# Minibinder substitutions against an AIG2-like domain protein

The target is a gamma-glutamylcyclotransferase AIG2-like domain-containing protein from Pseudomonadota.

Target sequence: MNRYLFVYGTLIWGRADPGIQSRVKLGCSRVGRGSVRGRLYDLGAYPGVILSGGKGDRVRGVLLRLRSPSALLPLLDHYEEPLGVASRRGLFGRRLVEVRLDSGRRVEAWVYGLNRVSRGARRVEVWSADDEGTHRPNQAMQPSS

Starting minibinder: SFYEIIDEILESGAGSDKKYELSKRFQAEVVEDSSEEDKKDMKELVEILREFYKEKVAKNYSEDDKSTLEILELLLKRLN

Co-folded model of the target and the binder:
């Protein structure tokens, strides 16, 4: 079972929820920053990625190594995927993709991506969890950690 | 290590004879070698797994899932 997970939104530690941080710290180690091919969308309460597009379409995030894929992937599929997301399997799916790390390494990893783009979704250039500006409408106005 | 023992439990569906051995390994290799803060986090994860398997067994009984649930309960006792 592949033990790498790429996170770009609701699973990134930028949130102030210590319970979520505890679970992810226990279950994961951080490999590094990188990107995947895709288009990032602002869905209001949370972001989502369509894992397709041209070679210039990149979504930045963090590569994690799951210490126990057999424990964490079922829990993420069941308990963590709906975090900030209303729909379950109809909206997001888990797929293996190539991650390009900033180091130059290429690693195959799991990612939760949108199965389709909803009509209200707005494409954005960056994940807004680390919104450096004053744009409060972005769901990414999580704690500035 | 904690996650190696968890993987062994969840992937193999360990039989009843293995329950005691796994519980003793867990005590010796994880509980006694971990800080109180780390044990708190481990307890939270094992509790979540136990609740997941409890629901699974209740919904569609299987001997393997029941065995997994019983082992998870033993690990929680070791973490207390």
């Amino acid at each position: 079972m592949n033990r790498y997970l790429f996170v770009y939104g609701t699973l990134i530690w930028g949130r102030a929820d210590p319970g979520i941080q505890s679970r992810v710290k226990l279950g994961c180690s951080r490999v590094g920053r990188g990107s995947v091919r895709g288009r990032l969308y602002d869905l209001g309460a949370y972001p989502g990625v369509i894992l397709s597009g041209g070679k210039g379409d990149r979504v930045r995030g963090v590569l994690l190594r799951l210490r126990s894929p057999s424990a964490l992937l079922p829990l993420l599929d069941h308990y963590e995927e709906p975090l900030g997301v209303a729909s379950r399997r109809g909206l997001f799916g888990r797929r293996l993709v190539e991650v390009r790390l900033d180091s130059g390494r290429r690693v195959e990893a799991w990612v939760y991506g949108l199965n389709r783009v909803s009509r209200g979704a707005r494409r954005v250039e960056v994940w807004s969890a680390d919104d450096e500006g004053t744009h409060r409408p972005n769901q990414a106005m999580q704690p500035s950690s | 290590s904690f996650y190696e023992i968890i993987d062994e439990i969840l992937e193999s569906g360990a039989g009843s004879d293995k329950k005691y051995e796994l519980s003793k390994r867990f005590q010796a290799e994880v509980v006694e070698d971990s800080s109180e803060e780390d044990k708190k986090d481990m307890k939270e994860l094992v509790e979540i797994l136990r609740e997941f398997y409890k629901e699974k067994v209740a919904k569609n009984y299987s001997e393997d899932d029941k065995s997994t649930l019983e082992i998870l309960e033993l690990l929680l006792k070791r973490l207390n």

All structures and effects described here come from computed models of the interface, not from experiment.

## Y3F and D41Q

The first mutant, Y3F with D41Q, scores below the starting design. It removes a hydroxyl from the binder's first helix and a negative charge from its third. Neither design settles into a reliable pose on the target, so there are no trustworthy contacts to explain the difference.

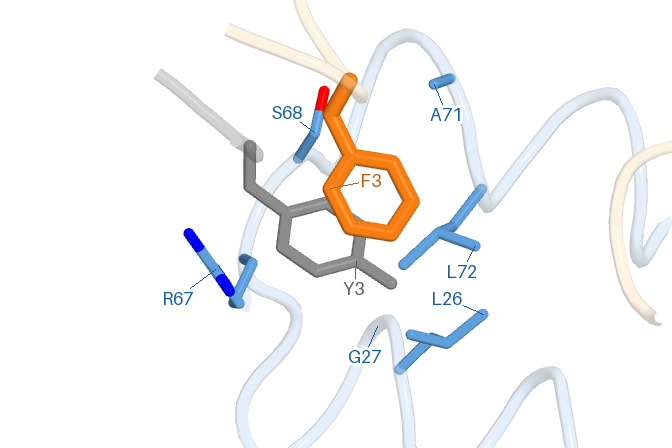
Y3F near target Leu26, Gly27, Arg67, Ser68, Ala71 and Leu72, with the old side chain gray, the new one orange and target residues blue. Only one of the repeated predictions is pictured each time, with dashes for its possible hydrogen bonds; the text counts only contacts that most of the models share.

## D41L

Predicted affinity is lower with D41L, and the starting design stays in place. A small acid on helix 3 becomes a hydrophobic side chain, which could pay off if it were buried, but the binder's placement remains too uncertain to say what it meets.

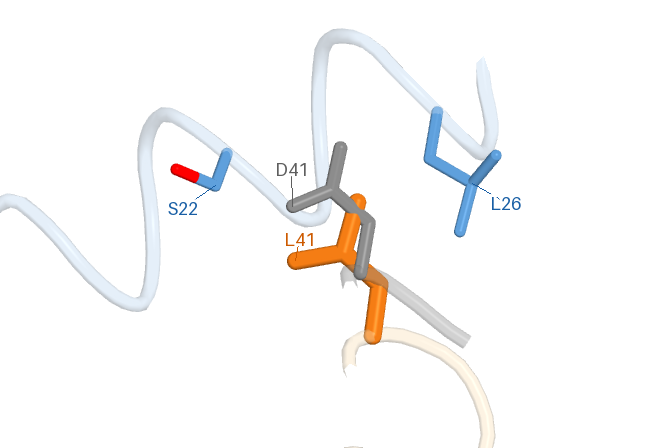
D41L with target Ser22 and Leu26.

## L49S and F52L

Together, L49S and F52L score below the start. Both reduce hydrophobic bulk on the same face of helix 3. That may leave less surface to pack with, though no dependable pose supports the idea.

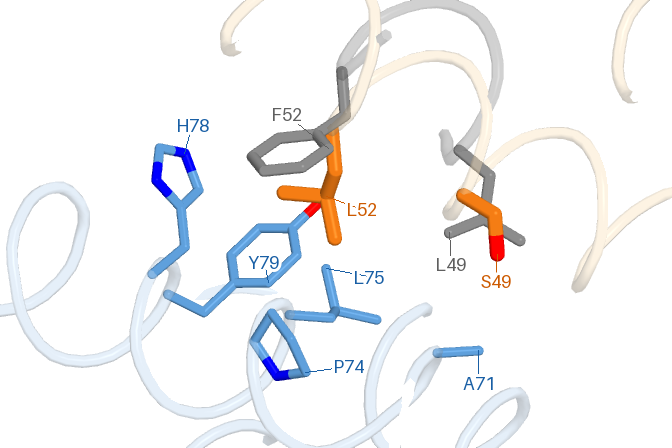
L49S and F52L beside target Ala71, Pro74, Leu75, His78 and Tyr79.

## L49R and E55Q

Combining L49R with E55Q lowers predicted affinity. Helix 3 gains a long positive side chain in place of a leucine and loses an acid further along. The docking is still unresolved, and the two effects cannot be separated.

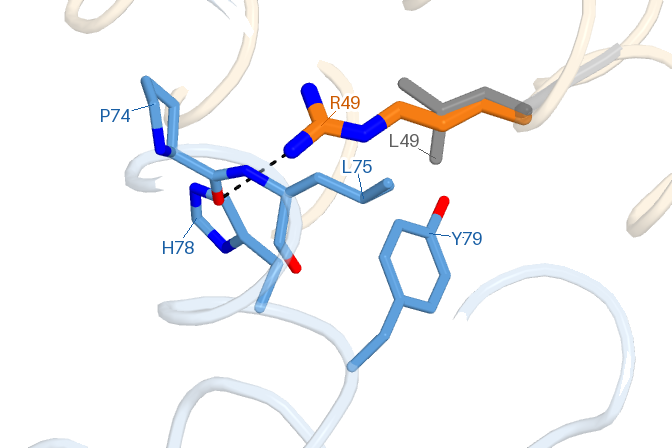
L49R with target Pro74, Leu75, His78 and Tyr79, the old binder overlaid on the new pose.

## D7Y and D41T

The D7Y and D41T mutant scores below the starting design. It trades an aspartate on helix 1 for an aromatic ring and one on helix 3 for a small polar group, without producing a well-defined complex.

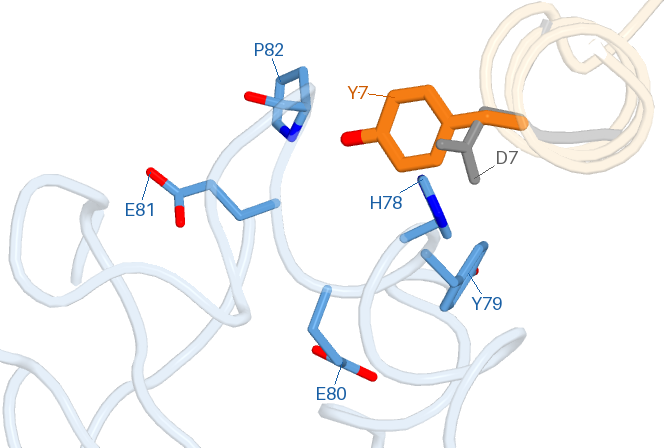
D7Y with target His78, Tyr79, Glu80, Glu81 and Pro82, the old binder overlaid on the new pose.

## D7M and E44Q

With D7M and E44Q, predicted affinity is again lower. Two acids become neutral, one a flexible hydrophobe and the other an amide. The model offers no credible interface from which to read a cause, and the starting sequence remains the best design so far.

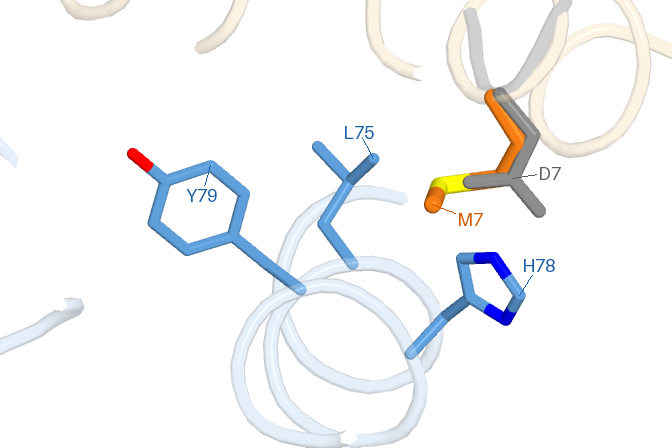
D7M with target Leu75, His78 and Tyr79, the old binder overlaid on the new pose.

## K56Q

K56Q scores above the start and becomes the best design so far. The binder now adopts a well-defined pose, in which Gln56, on helix 3, just grazes target His78. So light a contact hardly explains the gain. Removing a positive charge may help against a site that carries arginines, but that is only an inference.

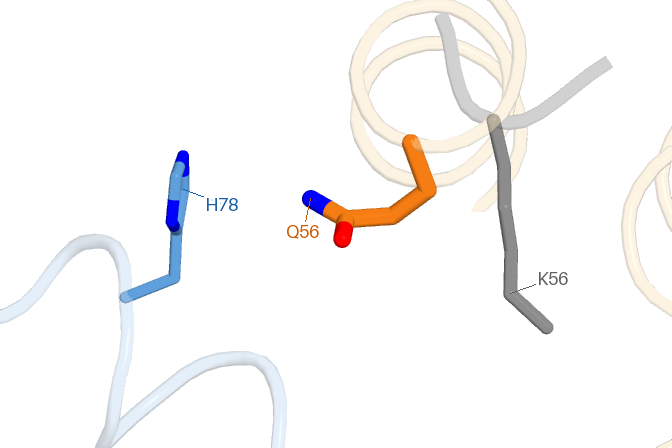
K56Q beside target His78.

## L10V and I48L

Predicted affinity is higher with L10V and I48L, and both are carried forward. On helix 1, Val10 packs against target Ser70 and Ala71 just as the leucine did. On helix 3, Ile48 lay against target Ile20, Arg23 and Leu75; Leu48 keeps these and also reaches Val24 and Tyr79.

Leucine branches further from the backbone than isoleucine, which may suit this largely hydrophobic patch, though neither substitution is tested alone. The gain comes despite binder Asp7 losing its packing on target Ser68, and binder Phe52 its packing on Tyr79.

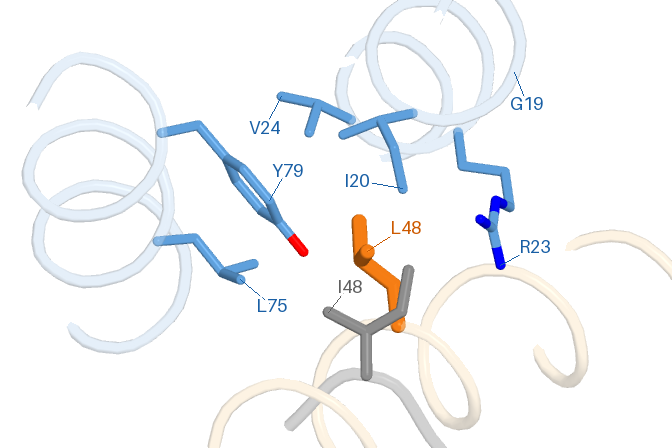
I48L among target Gly19, Ile20, Arg23, Val24, Leu75 and Tyr79.

## E11R and L45I

The pair E11R and L45I scores below the best design so far and is dropped. Binder Glu11 both hydrogen-bonds to target Ser70 and packs against it, while Arg11 keeps only the hydrogen bond. Leu45 brushed target Arg23, Gly27 and Leu72, whereas Ile45 rests on Leu26, and binder Asp7 regains Ser68.

The contacts give no clear culprit. The charge reversal could be unwelcome, or the β-branched isoleucine could sit less comfortably in helix 3.

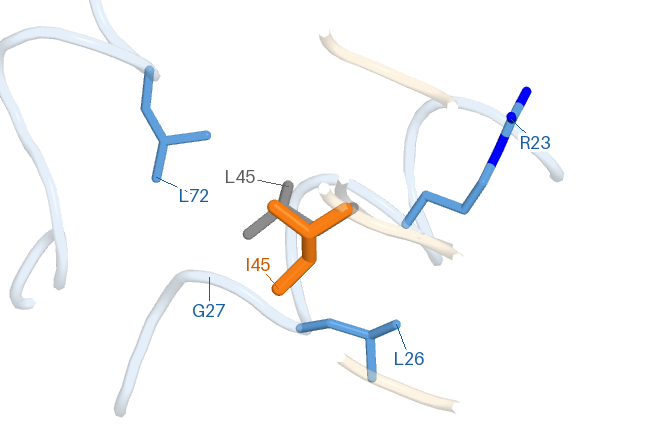
L45I with target Arg23, Leu26, Gly27 and Leu72.

## D41H and Q56N

Predicted affinity is much lower for D41H with Q56N. His41 packs on target Leu26 as the aspartate did, but the shorter Asn56 no longer reaches His78. Elsewhere, binder Glu44 loses its packing on target Arg23, and Leu48 loses Val24. These losses suggest that helix 3 is seated less well, although either substitution could be responsible. Neither is kept.

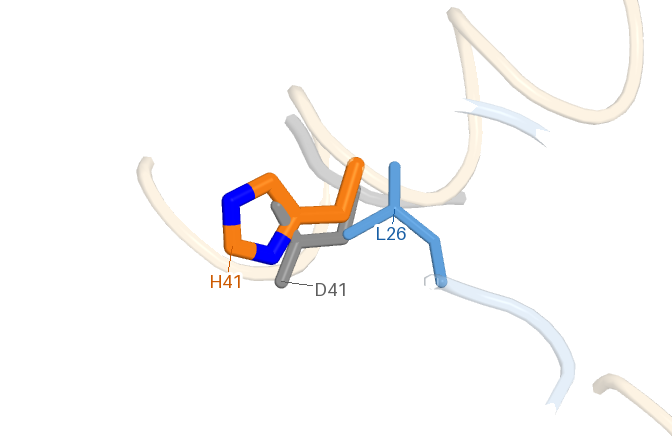
D41H against target Leu26.

## Y3W and E44G

The mutant carrying Y3W and E44G scores above the best design so far and replaces it. Binder Tyr3 packed only on target Arg67. The larger indole of Trp3 spans Arg67 and Ser68 in a target loop, together with helical Gly27 and Leu72.

Gly44, with no side chain, keeps only a glancing contact with target Arg23, where the glutamate had packed, and binder Leu48 loses Val24. The broader footprint of the tryptophan is the likelier source of the gain, but the two changes are not separated.

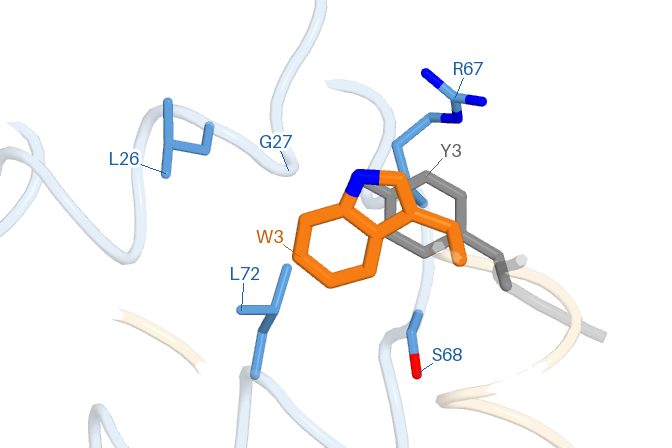
Y3W with target Leu26, Gly27, Arg67, Ser68 and Leu72.

## D38E and I71A

D38E with I71A leaves predicted affinity about the same, and the pair is not adopted. Position 38 is on the binder's helix 3 and position 71 on helix 4, and neither makes steady contact with the target before or after. The indifference fits their place outside the interface.

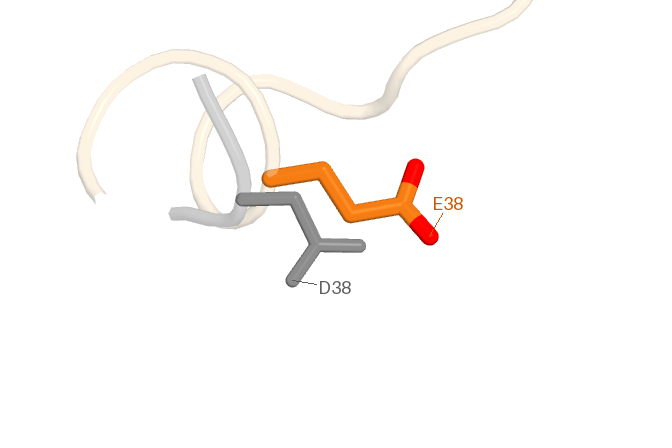
D38E, with no target residue near enough to draw.

## V10I and D41T

Substituting V10I and D41T gives a mutant that scores far below the best design so far. Ile10 still packs on target Ser70 and Ala71, Thr41 still packs on Leu26, and binder Asp7 even gains a hydrogen bond to Ser70.

The contacts therefore do not explain the drop. Every mutant that removes the acid at 41 has lost ground, so that charge may matter, but the extra bulk at 10 could also contribute.

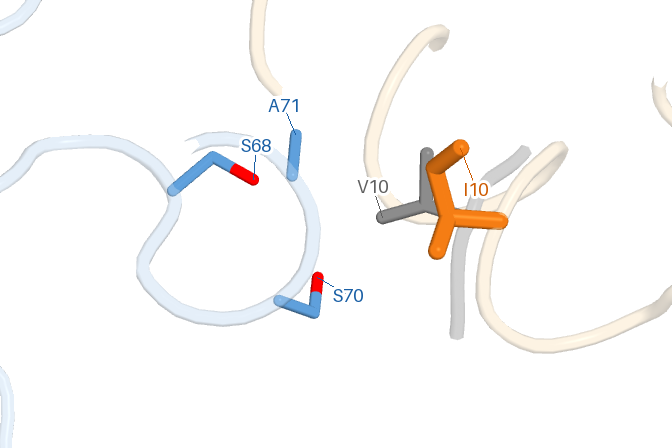
V10I beside target Ser68, Ser70 and Ala71.

## G44Y

On its own, G44Y lowers predicted affinity, so the glycine stays. Gly44 only skimmed target Arg23, while Tyr44 packs against both Arg23 and Gly19. More contact is evidently not enough. A large, rigid ring may fit poorly here, or hold helix 3 slightly away from its preferred position.

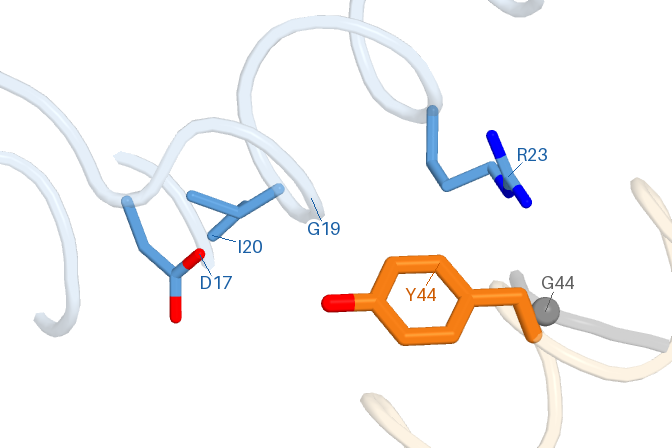
G44Y near target Asp17, Gly19, Ile20 and Arg23.

## E51D

E51D scores about level with the best design so far and is not taken up. Binder Glu51 makes a faint contact with target Tyr79, which the shorter aspartate gives up while keeping the charge. That contact at the edge of the interface appears to contribute little.

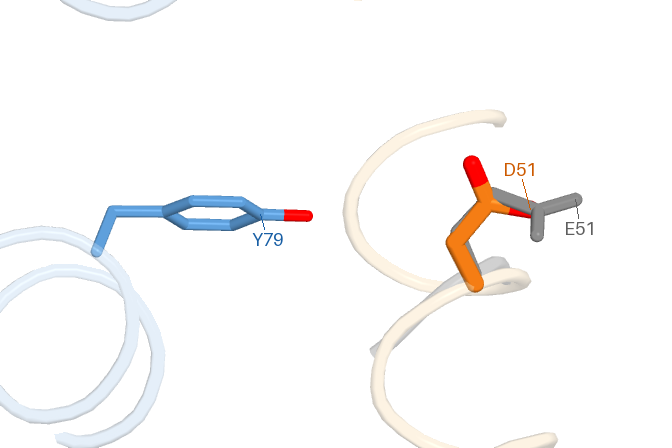
E51D beside target Tyr79.

## W3Q and E55S

With W3Q and E55S, predicted affinity is far lower and the binder no longer has a reliable pose. Trp3 had covered target Gly27, Arg67, Ser68 and Leu72, while Glu55 hydrogen-bonded to His78. Glutamine cannot supply the indole's broad, flat surface, and serine is probably too short to reach the histidine. The mutant seems to release anchors on both binding helices at once, so their separate worth is unknown.

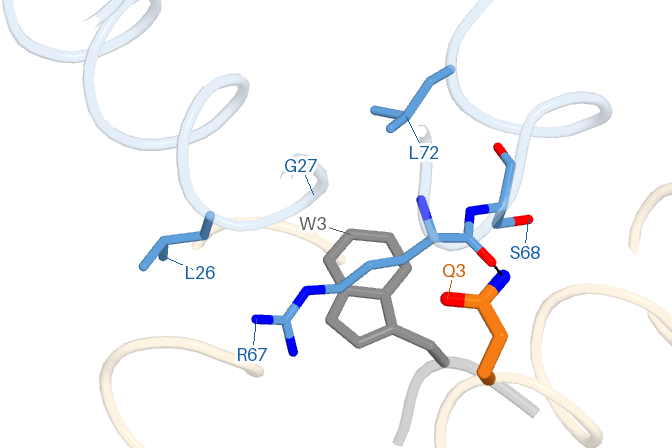
W3Q with target Leu26, Gly27, Arg67, Ser68 and Leu72.

## D41E and L45F

Predicted affinity is essentially unchanged by D41E with L45F, and the best design so far stands. Glu41 keeps both the negative charge and the packing on target Leu26. Where Leu45 only brushed target Arg23 and Leu75, Phe45 packs on Leu72 and Leu75, and binder Leu49 picks up Ala71.

The added hydrophobic contact brings no net gain. Both substitutions may be neutral, or one may offset the other.

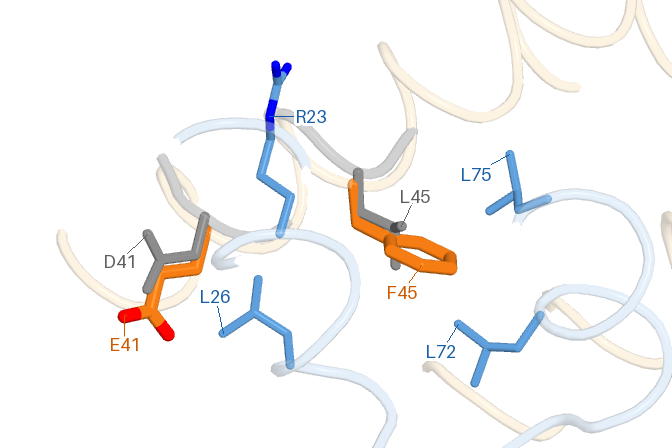
D41E and L45F with target Arg23, Leu26, Leu72 and Leu75.

## L48F

The single substitution L48F scores far below the best design so far, and the pose becomes uncertain. Binder Leu48 was nestled among target Ile20, Arg23, Leu75 and Tyr79. Both isoleucine and leucine are accommodated there, so the likely problem is shape: a phenyl ring is hydrophobic too, but probably too large and rigid for the space.

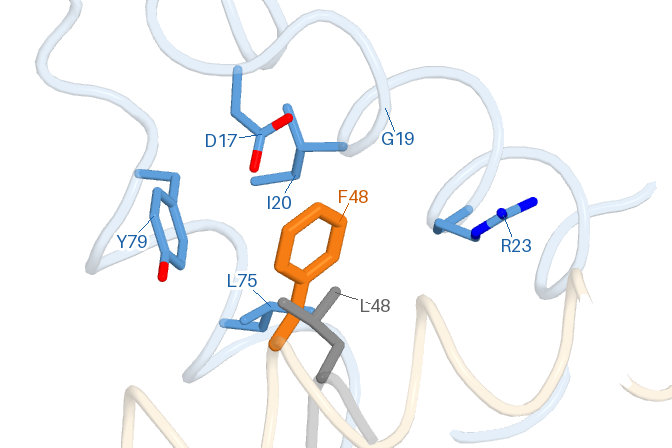
L48F among target Asp17, Gly19, Ile20, Arg23, Leu75 and Tyr79.

## G44Q and L45F

Pairing G44Q with L45F raises predicted affinity, and both are kept. Gln44 packs on target Arg23, which the glycine scarcely reached. Phe45 replaces the leucine's light contacts with packing on target Leu26 and Leu72, and binder Leu48 recovers Val24.

Glutamine suits a helix better than glycine and, unlike tyrosine, can flex along the arginine. Since L45F gave no net gain alongside D41E, the improvement may come from Gln44, from keeping Asp41 beside the new ring, or from the combination.

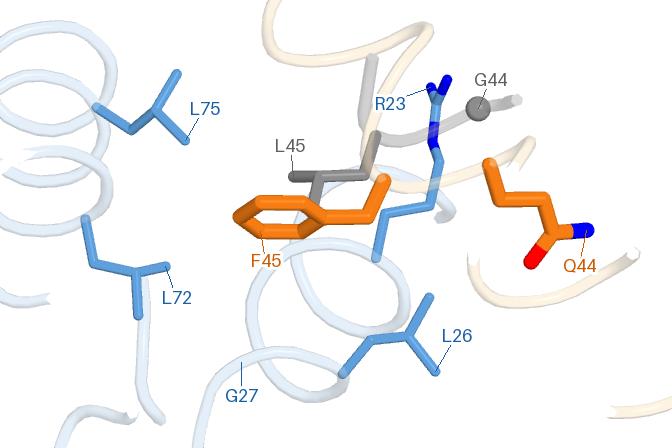
G44Q and L45F with target Arg23, Leu26, Gly27, Leu72 and Leu75.

## The resulting design

This last mutant is the best overall. It carries Y3W, L10V, E44Q, L45F, I48L and K56Q, has a confidently modelled interface, and scores far above the start.

Final minibinder: SFWEIIDEIVESGAGSDKKYELSKRFQAEVVEDSSEEDKKDMKQFVELLREFYKEQVAKNYSEDDKSTLEILELLLKRLN

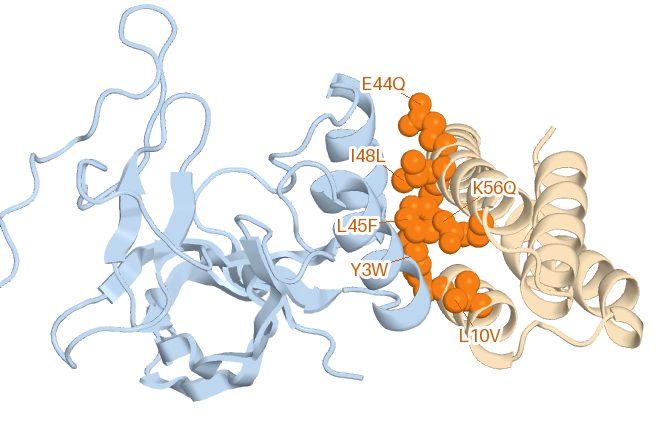
The final complex, with the target pale blue, the binder pale orange and side chains that differ from the start as orange spheres.

## What this target wants from a binder

The predictions favor a hydrophobic stripe on binder helix 3, laid against the target's helices. At its centre is a leucine at 48, packed among target Ile20, Arg23, Val24, Leu75 and Tyr79. Around it, binder Phe45 meets Leu26 and Leu72, Leu49 meets Ala71 and Leu75, and Phe52 covers Pro74, Leu75 and His78.

On helix 1, the favored design has a broad aromatic at 3, with tryptophan lying across target Leu26, Gly27, Arg67 and Ser68, and a compact valine at 10 against Ser70 and Ala71.

Polar side chains line the rim. Binder Asp7, Glu11 and Glu55 hydrogen-bond to target Ser68, Ser70 and His78 respectively. The models also prefer an acid at 41 beside target Leu26, a flexible glutamine at 44 against Arg23, and glutamine over lysine at 56. Binder positions 38, 51 and 71 appear tolerant of the changes tried.

The clearest things to avoid, according to single substitutions, are phenylalanine at 48, tyrosine at 44 and leucine at 41. Paired substitutions also caution, less directly, against shrinking the side chains at 3, 52 and 55, making 49 polar, or replacing the acids at 7 and 11.